Mutations in a nanobody designed against an archaeal PadR family regulator

An arginine on a β-strand, flanked by isoleucine and valine side chains, marked the site addressed by this nanobody. The target was a PadR family transcriptional regulator from Candidatus Bathyarchaeota archaeon, possibly a single domain of it. All structures and binding effects described here were predicted by computation, and none was measured.

Target sequence: MKPELKPTVQERSLKAFLDLAILCALTDHPMTGYEINRLFLKKHRIFIGPSTIYSKLTSMERKGWIECIRNKAGRVYGLTEKGRKIAAKMADITREIQGFIRIMLKCRD

Starting nanobody: DVQLVESGGGLVQAGGSLGLSCAASGTYISNVDMGWYRQAPGKQREMVATSTYDGTLNYADSAKGRFTISRDNAKNTVYLQMNSLKPEDTAVYYCNYRFEYRGRIYSNYWGQGTQVTVSS

In silico complex, binder last:
Amino acid sequence: MKPELKPTVQERSLKAFLDLAILCALTDHPMTGYEINRLFLKKHRIFIGPSTIYSKLTSMERKGWIECIRNKAGRVYGLTEKGRKIAAKMADITREIQGFIRIMLKCRD
Amino acid sequence: DVQLVESGGGLVQAGGSLGLSCAASGTYISNVDMGWYRQAPGKQREMVATSTYDGTLNYADSAKGRFTISRDNAKNTVYLQMNSLKPEDTAVYYCNYRFEYRGRIYSNYWGQGTQVTVSS
């Protein structure tokens, strides 16, 4: 992959699967939205705007995947039982995503 | 990654005072439980004092009235002020970072420890 295309693909992929990436981050430890964004910057060198993170967290909370478990210094989110079940299937979900992307992006000669 | 660095240990005479501090990095302490534990040679590690995220303080009987745990969330640091020290307080003192919710321990980190030696 050419260098100038690679960073665009990584950022677009993280944003496209942001809810799943947040689930993975929360599997090990509850975090605030700020801490999640710091983790993505450290691990992937990708900055996600605060409004984008908070919008996704709100959506995931509404779907019952995560819950606010402490709010002493900002909202700390943890996985619900439903969120943990989805995270436990992440290997299968990843395989499905990879399979679809290969089909979707198969160009003909 | 969470790191805890204790400081302030040393040699002090019985009846003296010593202040310990524990600087946390890689996280914020404001939503977690922090504590001080100690381990003397040949003994099990024991709780000295804890500060829960909601502000509740707990002390071991051996520490009550002599030791004070406090925290400064802005400096991401927890302290142990030790007064009226006795030779039996001689131990390695460890800072503890703990996140527990609904009976599940999500994290439980320890510092490297700082030696406190109280001479008679």

Numbering is sequential along each chain and follows no antibody scheme. In the starting model, that arginine, target Arg70, contacted Asn31 of the binder's CDR1, Tyr53 of CDR2, and Phe99 and Glu100 of CDR3. Binder Phe99 also lay against target His29, Pro30, Ile69 and Val76. Each variant was made from the incumbent, the best design at that point, and compared with it. All mutations were in the binder.

T27I+Y106F ranked worse than the starting design and could not be placed reliably on the target. Binder Thr27 in CDR1 had made no stable contact, whereas Tyr106 in CDR3 had rested on the target loop at His29 and Pro30. Each mutation removed a hydroxyl, and either could have been responsible.

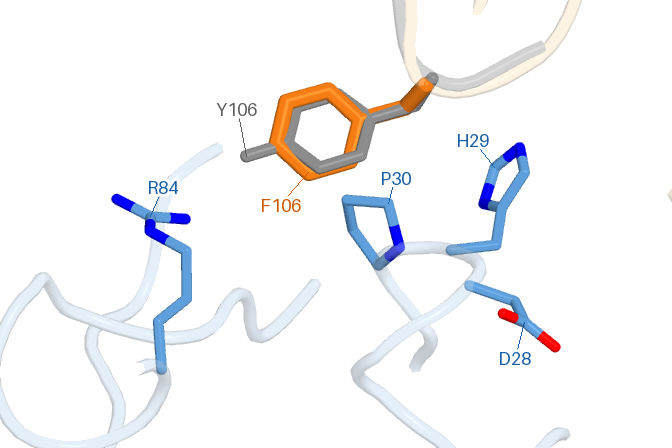
Y106F overlaid on the earlier pose near target Asp28, His29, Pro30 and Arg84, with the old side chain gray, the new one orange and target residues blue. In every panel, a dashed line is a polar contact in that particular model; the text goes by what most predictions agree on, which may be fewer bonds.

V32A+F99Y was far superior by the score and became the incumbent. CDR1 position 32 only grazed target Arg70 before and after. Binder Tyr99 kept the contacts with target Pro30, Ile69, Arg70 and Val76 but left His29. The pose shifted, bringing binder Val2 and the Gly26 backbone to His29, and Asp1 near the like-charged target Asp28. Hydrogen bonds from binder Glu100 to Arg70 and from Ser107 to His29 were lost. A smaller residue at 32 may have let the loops settle differently, but the two mutations could not be separated.

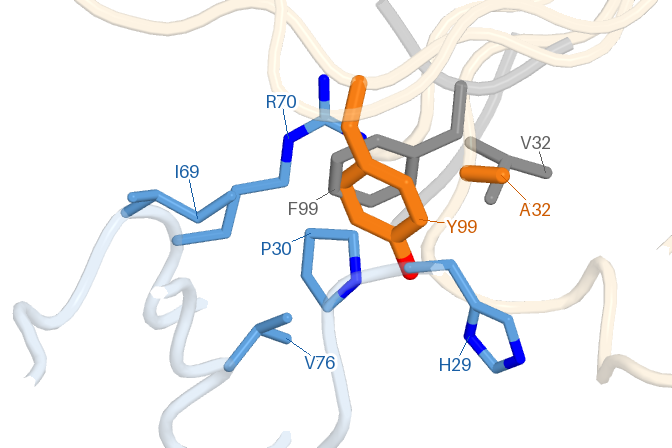
V32A+F99Y with target His29, Pro30, Ile69, Arg70 and Val76.

D33W+D54Y ranked far worse, with no dependable binding mode. In the incumbent, CDR1 Asp33 formed a salt bridge with target Arg70, and CDR2 Asp54 lay at the edge of target Lys72. Replacing two carboxylates with bulky rings probably suited this basic surface poorly.

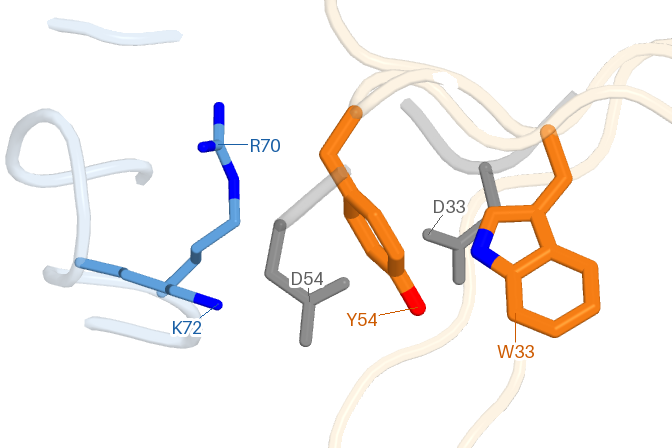
D33W+D54Y with target Arg70 and Lys72.

Y109F left the ranking essentially unchanged and was not kept. Tyr109 in CDR3 had hydrogen-bonded to the backbone of target Asp28, and phenylalanine packed against that residue instead. The hydroxyl appeared dispensable while the ring remained.

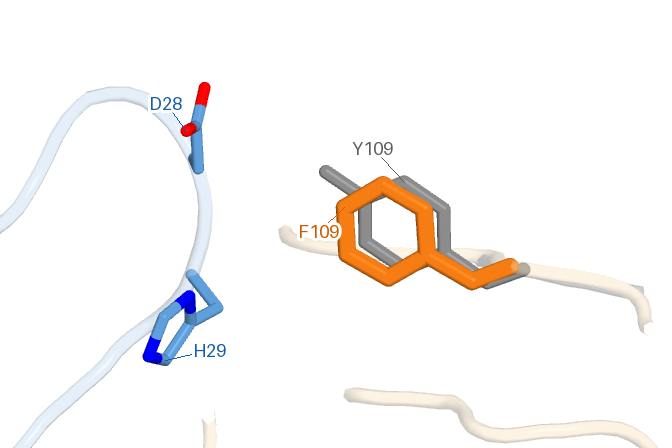
Y109F with target Asp28 and His29.

N58K+Y101F also ranked about level with the incumbent. CDR2 position 58 made no lasting contact in either form. In CDR3, Phe101 lay on target Ile69 as tyrosine had, consistent with a hydrophobic contact that needed no hydroxyl.

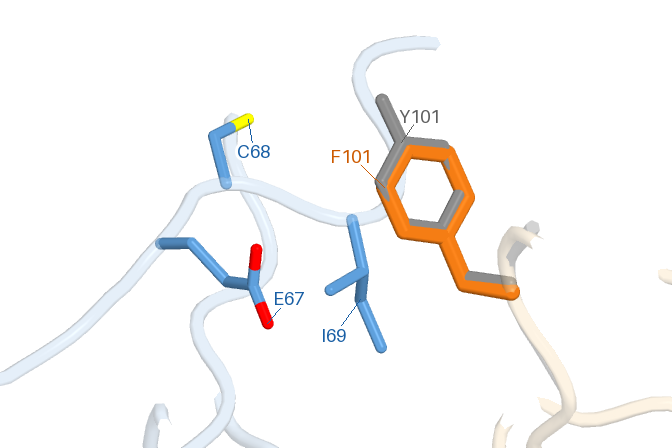
Y101F with target Glu67, Cys68 and Ile69.

G26T was expected neither to help nor to hurt. The backbone of CDR1 Gly26 had hydrogen-bonded to target His29, which threonine only brushed. That bond at the rim evidently contributed little to the prediction.

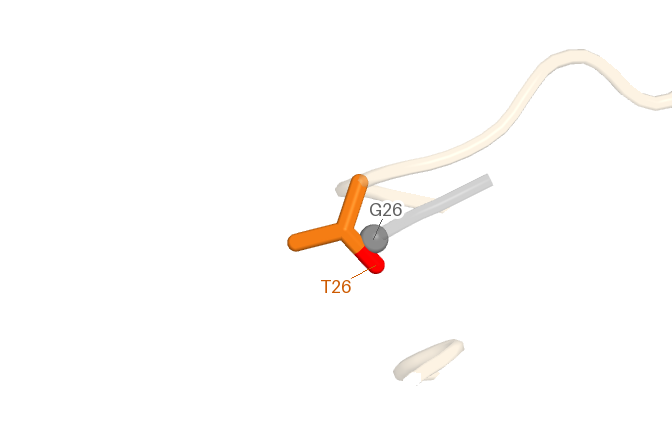
G26T, with no target residue near enough to be drawn.

Y99K was far inferior by the score, and its placement on the target was uncertain. Binder Tyr99 had covered target Pro30, Ile69, Val76 and Arg70. Lysine exchanged a flat ring for a flexible, positively charged chain, a likely mismatch for a nonpolar patch beside an arginine.

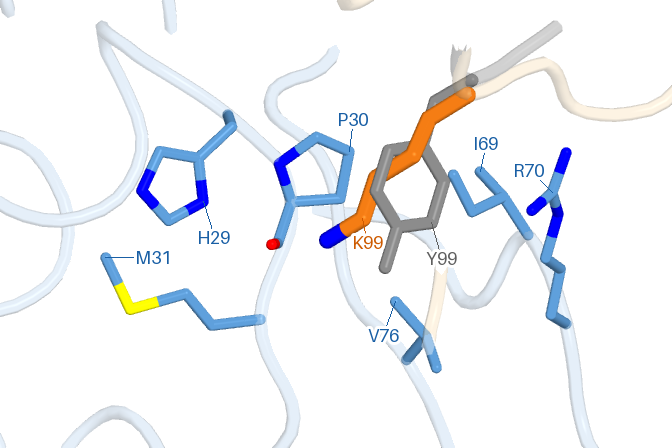
Y99K overlaid on the earlier pose with target His29, Pro30, Met31, Ile69, Arg70 and Val76.

Y99V ranked worse. Valine still reached target Pro30 but lost Ile69, Arg70 and Val76. Binder Asn31 gained a hydrogen bond to target Glu35, while Ser107 stopped packing on target His29. Hydrophobicity alone seemed insufficient, since the short side chain could not span the patch.

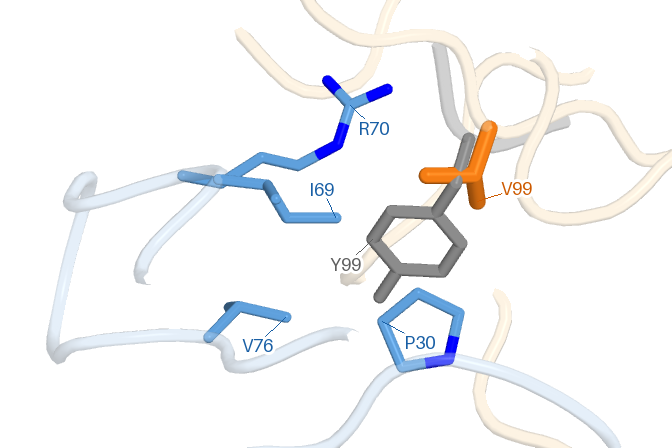
Y99V with target Pro30, Ile69, Arg70 and Val76.

D54Q+Y106N was expected to hurt greatly and yielded no credible pose. Binder Asp54 had been peripheral, but Tyr106 lay across target Pro30, Glu67, Ile69 and Gly78 and hydrogen-bonded to Glu67. Asparagine would cover little of that surface, making it the likelier cause, although the lost charge near target Lys72 may have contributed.

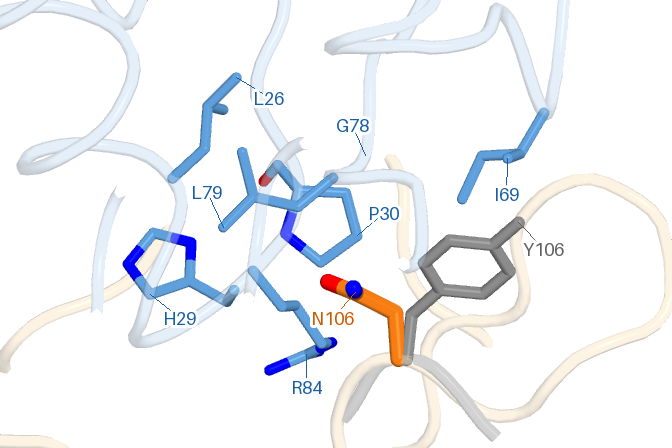
Y106N overlaid on the earlier pose with target Leu26, His29, Pro30, Ile69, Gly78, Leu79 and Arg84.

E100V+Y101F ranked far below the incumbent and lacked a well-defined pose. Binder Glu100 had made only slight contact with target Arg70, and Tyr101 had packed on target Ile69. Because Y101F had been tolerated alongside N58K, suspicion fell on E100V, which removed a negative charge near the arginine and may have distorted CDR3.

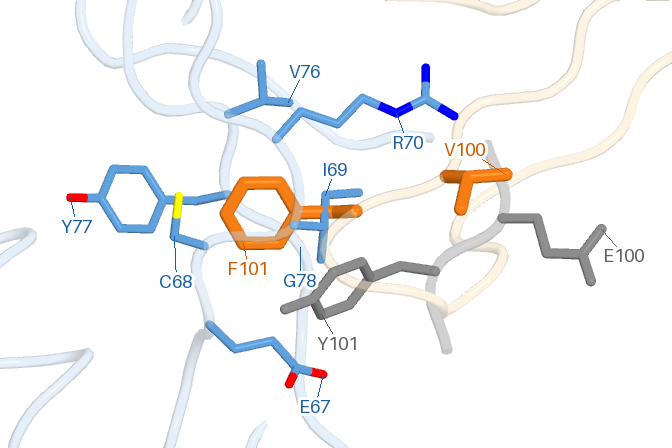
E100V+Y101F overlaid on the earlier pose with target Glu67, Cys68, Ile69, Arg70, Val76, Tyr77 and Gly78.

Y53Q proved far inferior by the score, and the complex could no longer be modelled with confidence. The ring of CDR2 Tyr53 had lain against target Arg70 and Lys72. Aromatic faces pair well with long cationic side chains, and glutamine presumably could not replace that interaction.

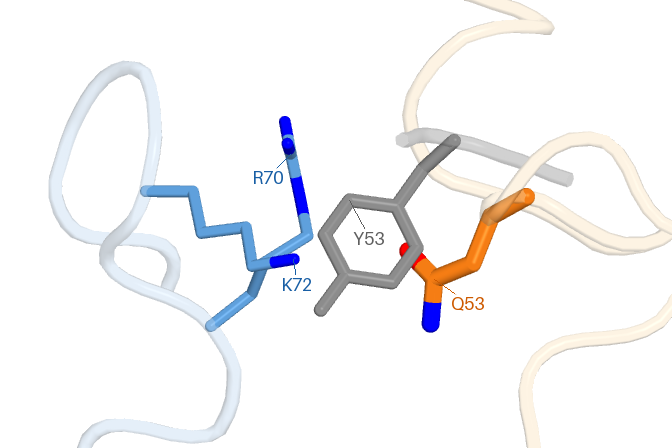
Y53Q with target Arg70 and Lys72.

G55D+Y99W ranked far worse. CDR2 Asp55 formed a salt bridge with target Lys72, which glycine had hardly reached, and Trp99 touched the same four target residues as tyrosine. The contacts therefore did not explain the result. Crowding by the larger ring and strain from losing a loop glycine were both possible.

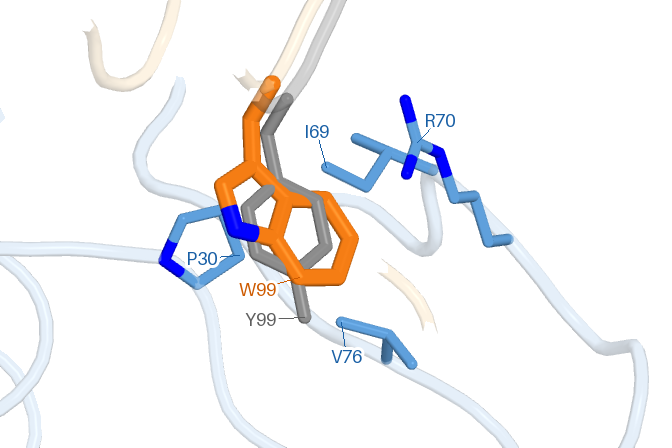
Y99W with target Pro30, Ile69, Arg70 and Val76.

R98Q+Y101I was expected to hurt substantially, and no reliable pose emerged. CDR3 Arg98 had been marginal to target Arg70, while Tyr101 had covered target Ile69. Branched isoleucine may have fitted the strand less well than a ring, or Arg98 may have supported the loop.

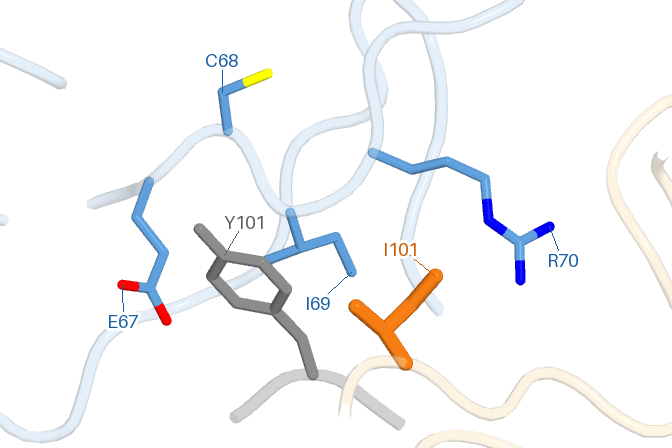
Y101I with target Glu67, Cys68, Ile69 and Arg70.

N31Y ranked far worse and left the binding mode unresolved. Binder Asn31 had packed on target Val76 and hydrogen-bonded through its backbone to Arg70. Tyrosine could in principle make the same backbone bond, so its bulk was the more probable obstacle.

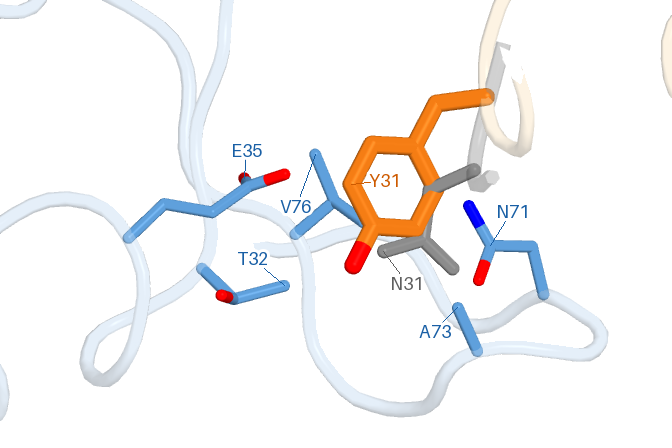
N31Y with target Thr32, Glu35, Asn71, Ala73 and Val76.

A32Q was likewise far inferior by the score, with no trustworthy pose. Binder Ala32 had scarcely touched target Arg70, so little direct contact was at stake. A longer polar side chain may have displaced its CDR1 neighbours, Asn31 and Asp33, both of which engaged that arginine.

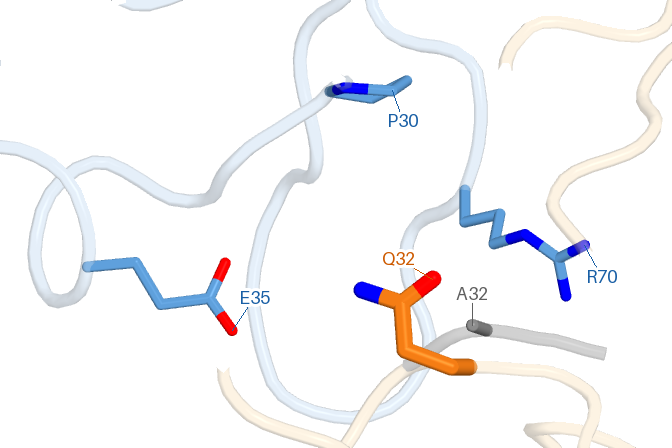
A32Q with target Pro30, Glu35 and Arg70.

Y28Q+R98A ranked worse. CDR1 Tyr28 had packed on Glu35 and hydrogen-bonded to Arg38 in a target helix, whereas glutamine retained only a slight contact with Glu35. Binder position 98 remained marginal to target Arg70, and Tyr53 lost target Lys72. The weakened helix contact was a plausible cause, though it was not isolated.

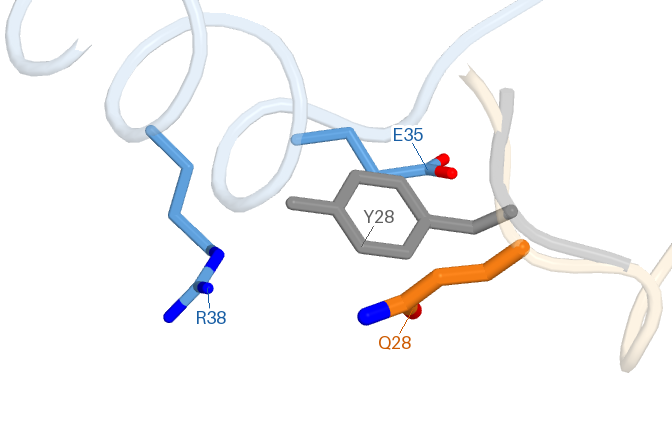
Y28Q with target Glu35 and Arg38.

S30T+Y99F was about equal to the incumbent by the score. CDR1 position 30 gave up a faint contact with target Glu35, and Phe99 preserved all four of tyrosine's packing partners. The hydroxyl at 99 thus seemed unnecessary, suggesting that the earlier gain owed more to V32A and the shifted pose.

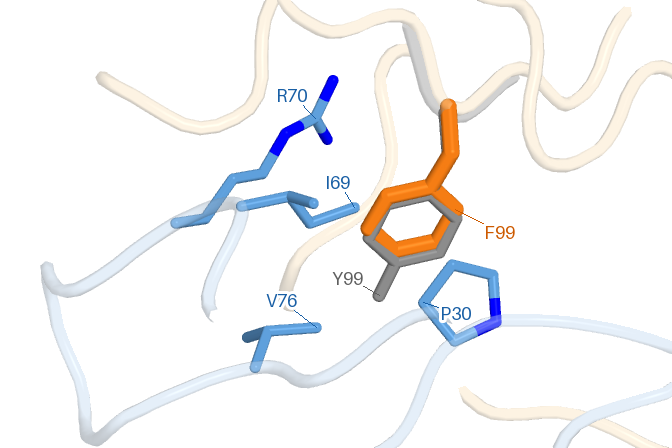
Y99F with target Pro30, Ile69, Arg70 and Val76.

N31Y+Y106K ranked far worse and could not be positioned with confidence. It altered both the binder asparagine on target Val76 and the tyrosine spanning target Pro30 to Glu67 and Ile69. Lysine might have paired with Glu67, but it did not rescue N31Y, which had been very unfavorable alone. Its own effect remained unknown.

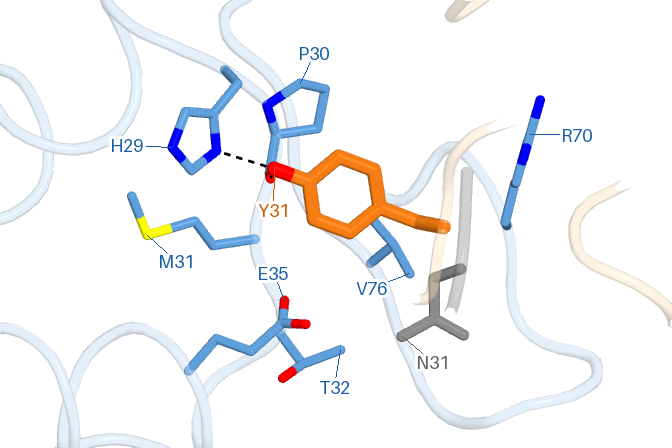
N31Y with target His29, Pro30, Met31, Thr32, Glu35, Arg70 and Val76.

S107A was superior by the score and became the incumbent. CDR3 Ser107 had packed on target His29 and hydrogen-bonded to the backbone of Asp28. Alanine kept the packing and lost the bond, while binder Tyr53 lost contact with target Lys72. These changes did not explain the gain, although a methyl group may be cheaper to bury against histidine than a hydroxyl.

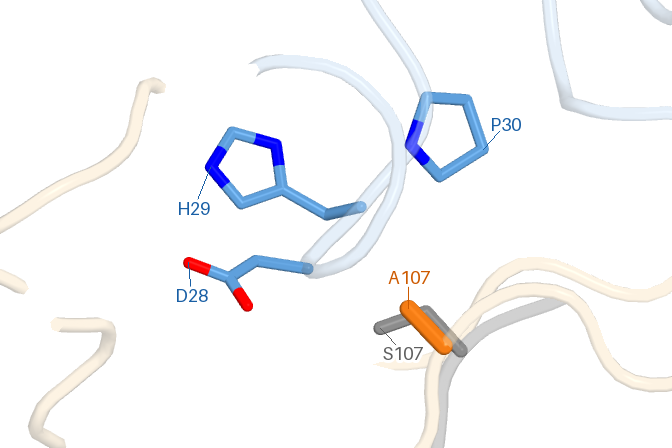
S107A with target Asp28, His29 and Pro30.

The best design overall carried V32A+F99Y+S107A. It ranked far better than the starting nanobody, and its interface was predicted with moderate confidence.

Final nanobody: DVQLVESGGGLVQAGGSLGLSCAASGTYISNADMGWYRQAPGKQREMVATSTYDGTLNYADSAKGRFTISRDNAKNTVYLQMNSLKPEDTAVYYCNYRYEYRGRIYANYWGQGTQVTVSS

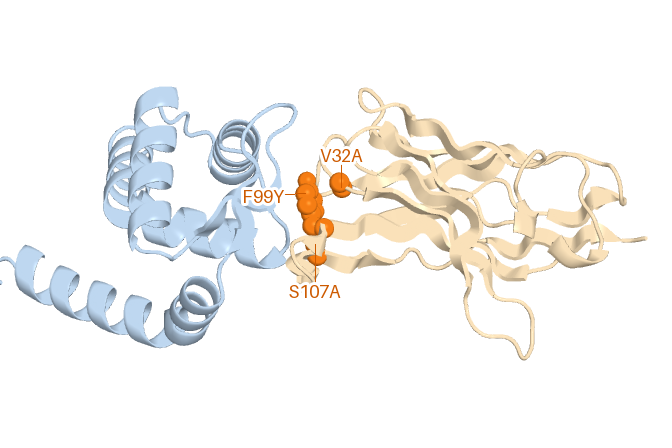
The final complex, with the target pale blue, the binder pale orange and side chains that differ from the start as orange spheres.

The predictions favored a binder that surrounded target Arg70 and covered the neighbouring Pro30, Ile69 and Val76. At binder position 99, this meant tyrosine or phenylalanine. Valine and lysine were disfavored, as was tryptophan in its one pairing with G55D. Tyr53 against the arginine and a compact Asn31 were supported by single mutations, and small alanines were preferred at 32 and 107. Paired mutations suggested, less firmly, keeping Asp33 and Glu100 near the arginine, an aromatic ring at 101 on target Ile69, Tyr106 on target Pro30 and Glu67, and Tyr28 on the target helix. Hydrogen bonds from binder positions 26 and 109 appeared optional. The changes to avoid were added bulk at 31 or 32, loss of the central aromatic rings and, more tentatively, removal of negative charge facing target Arg70 and Lys72.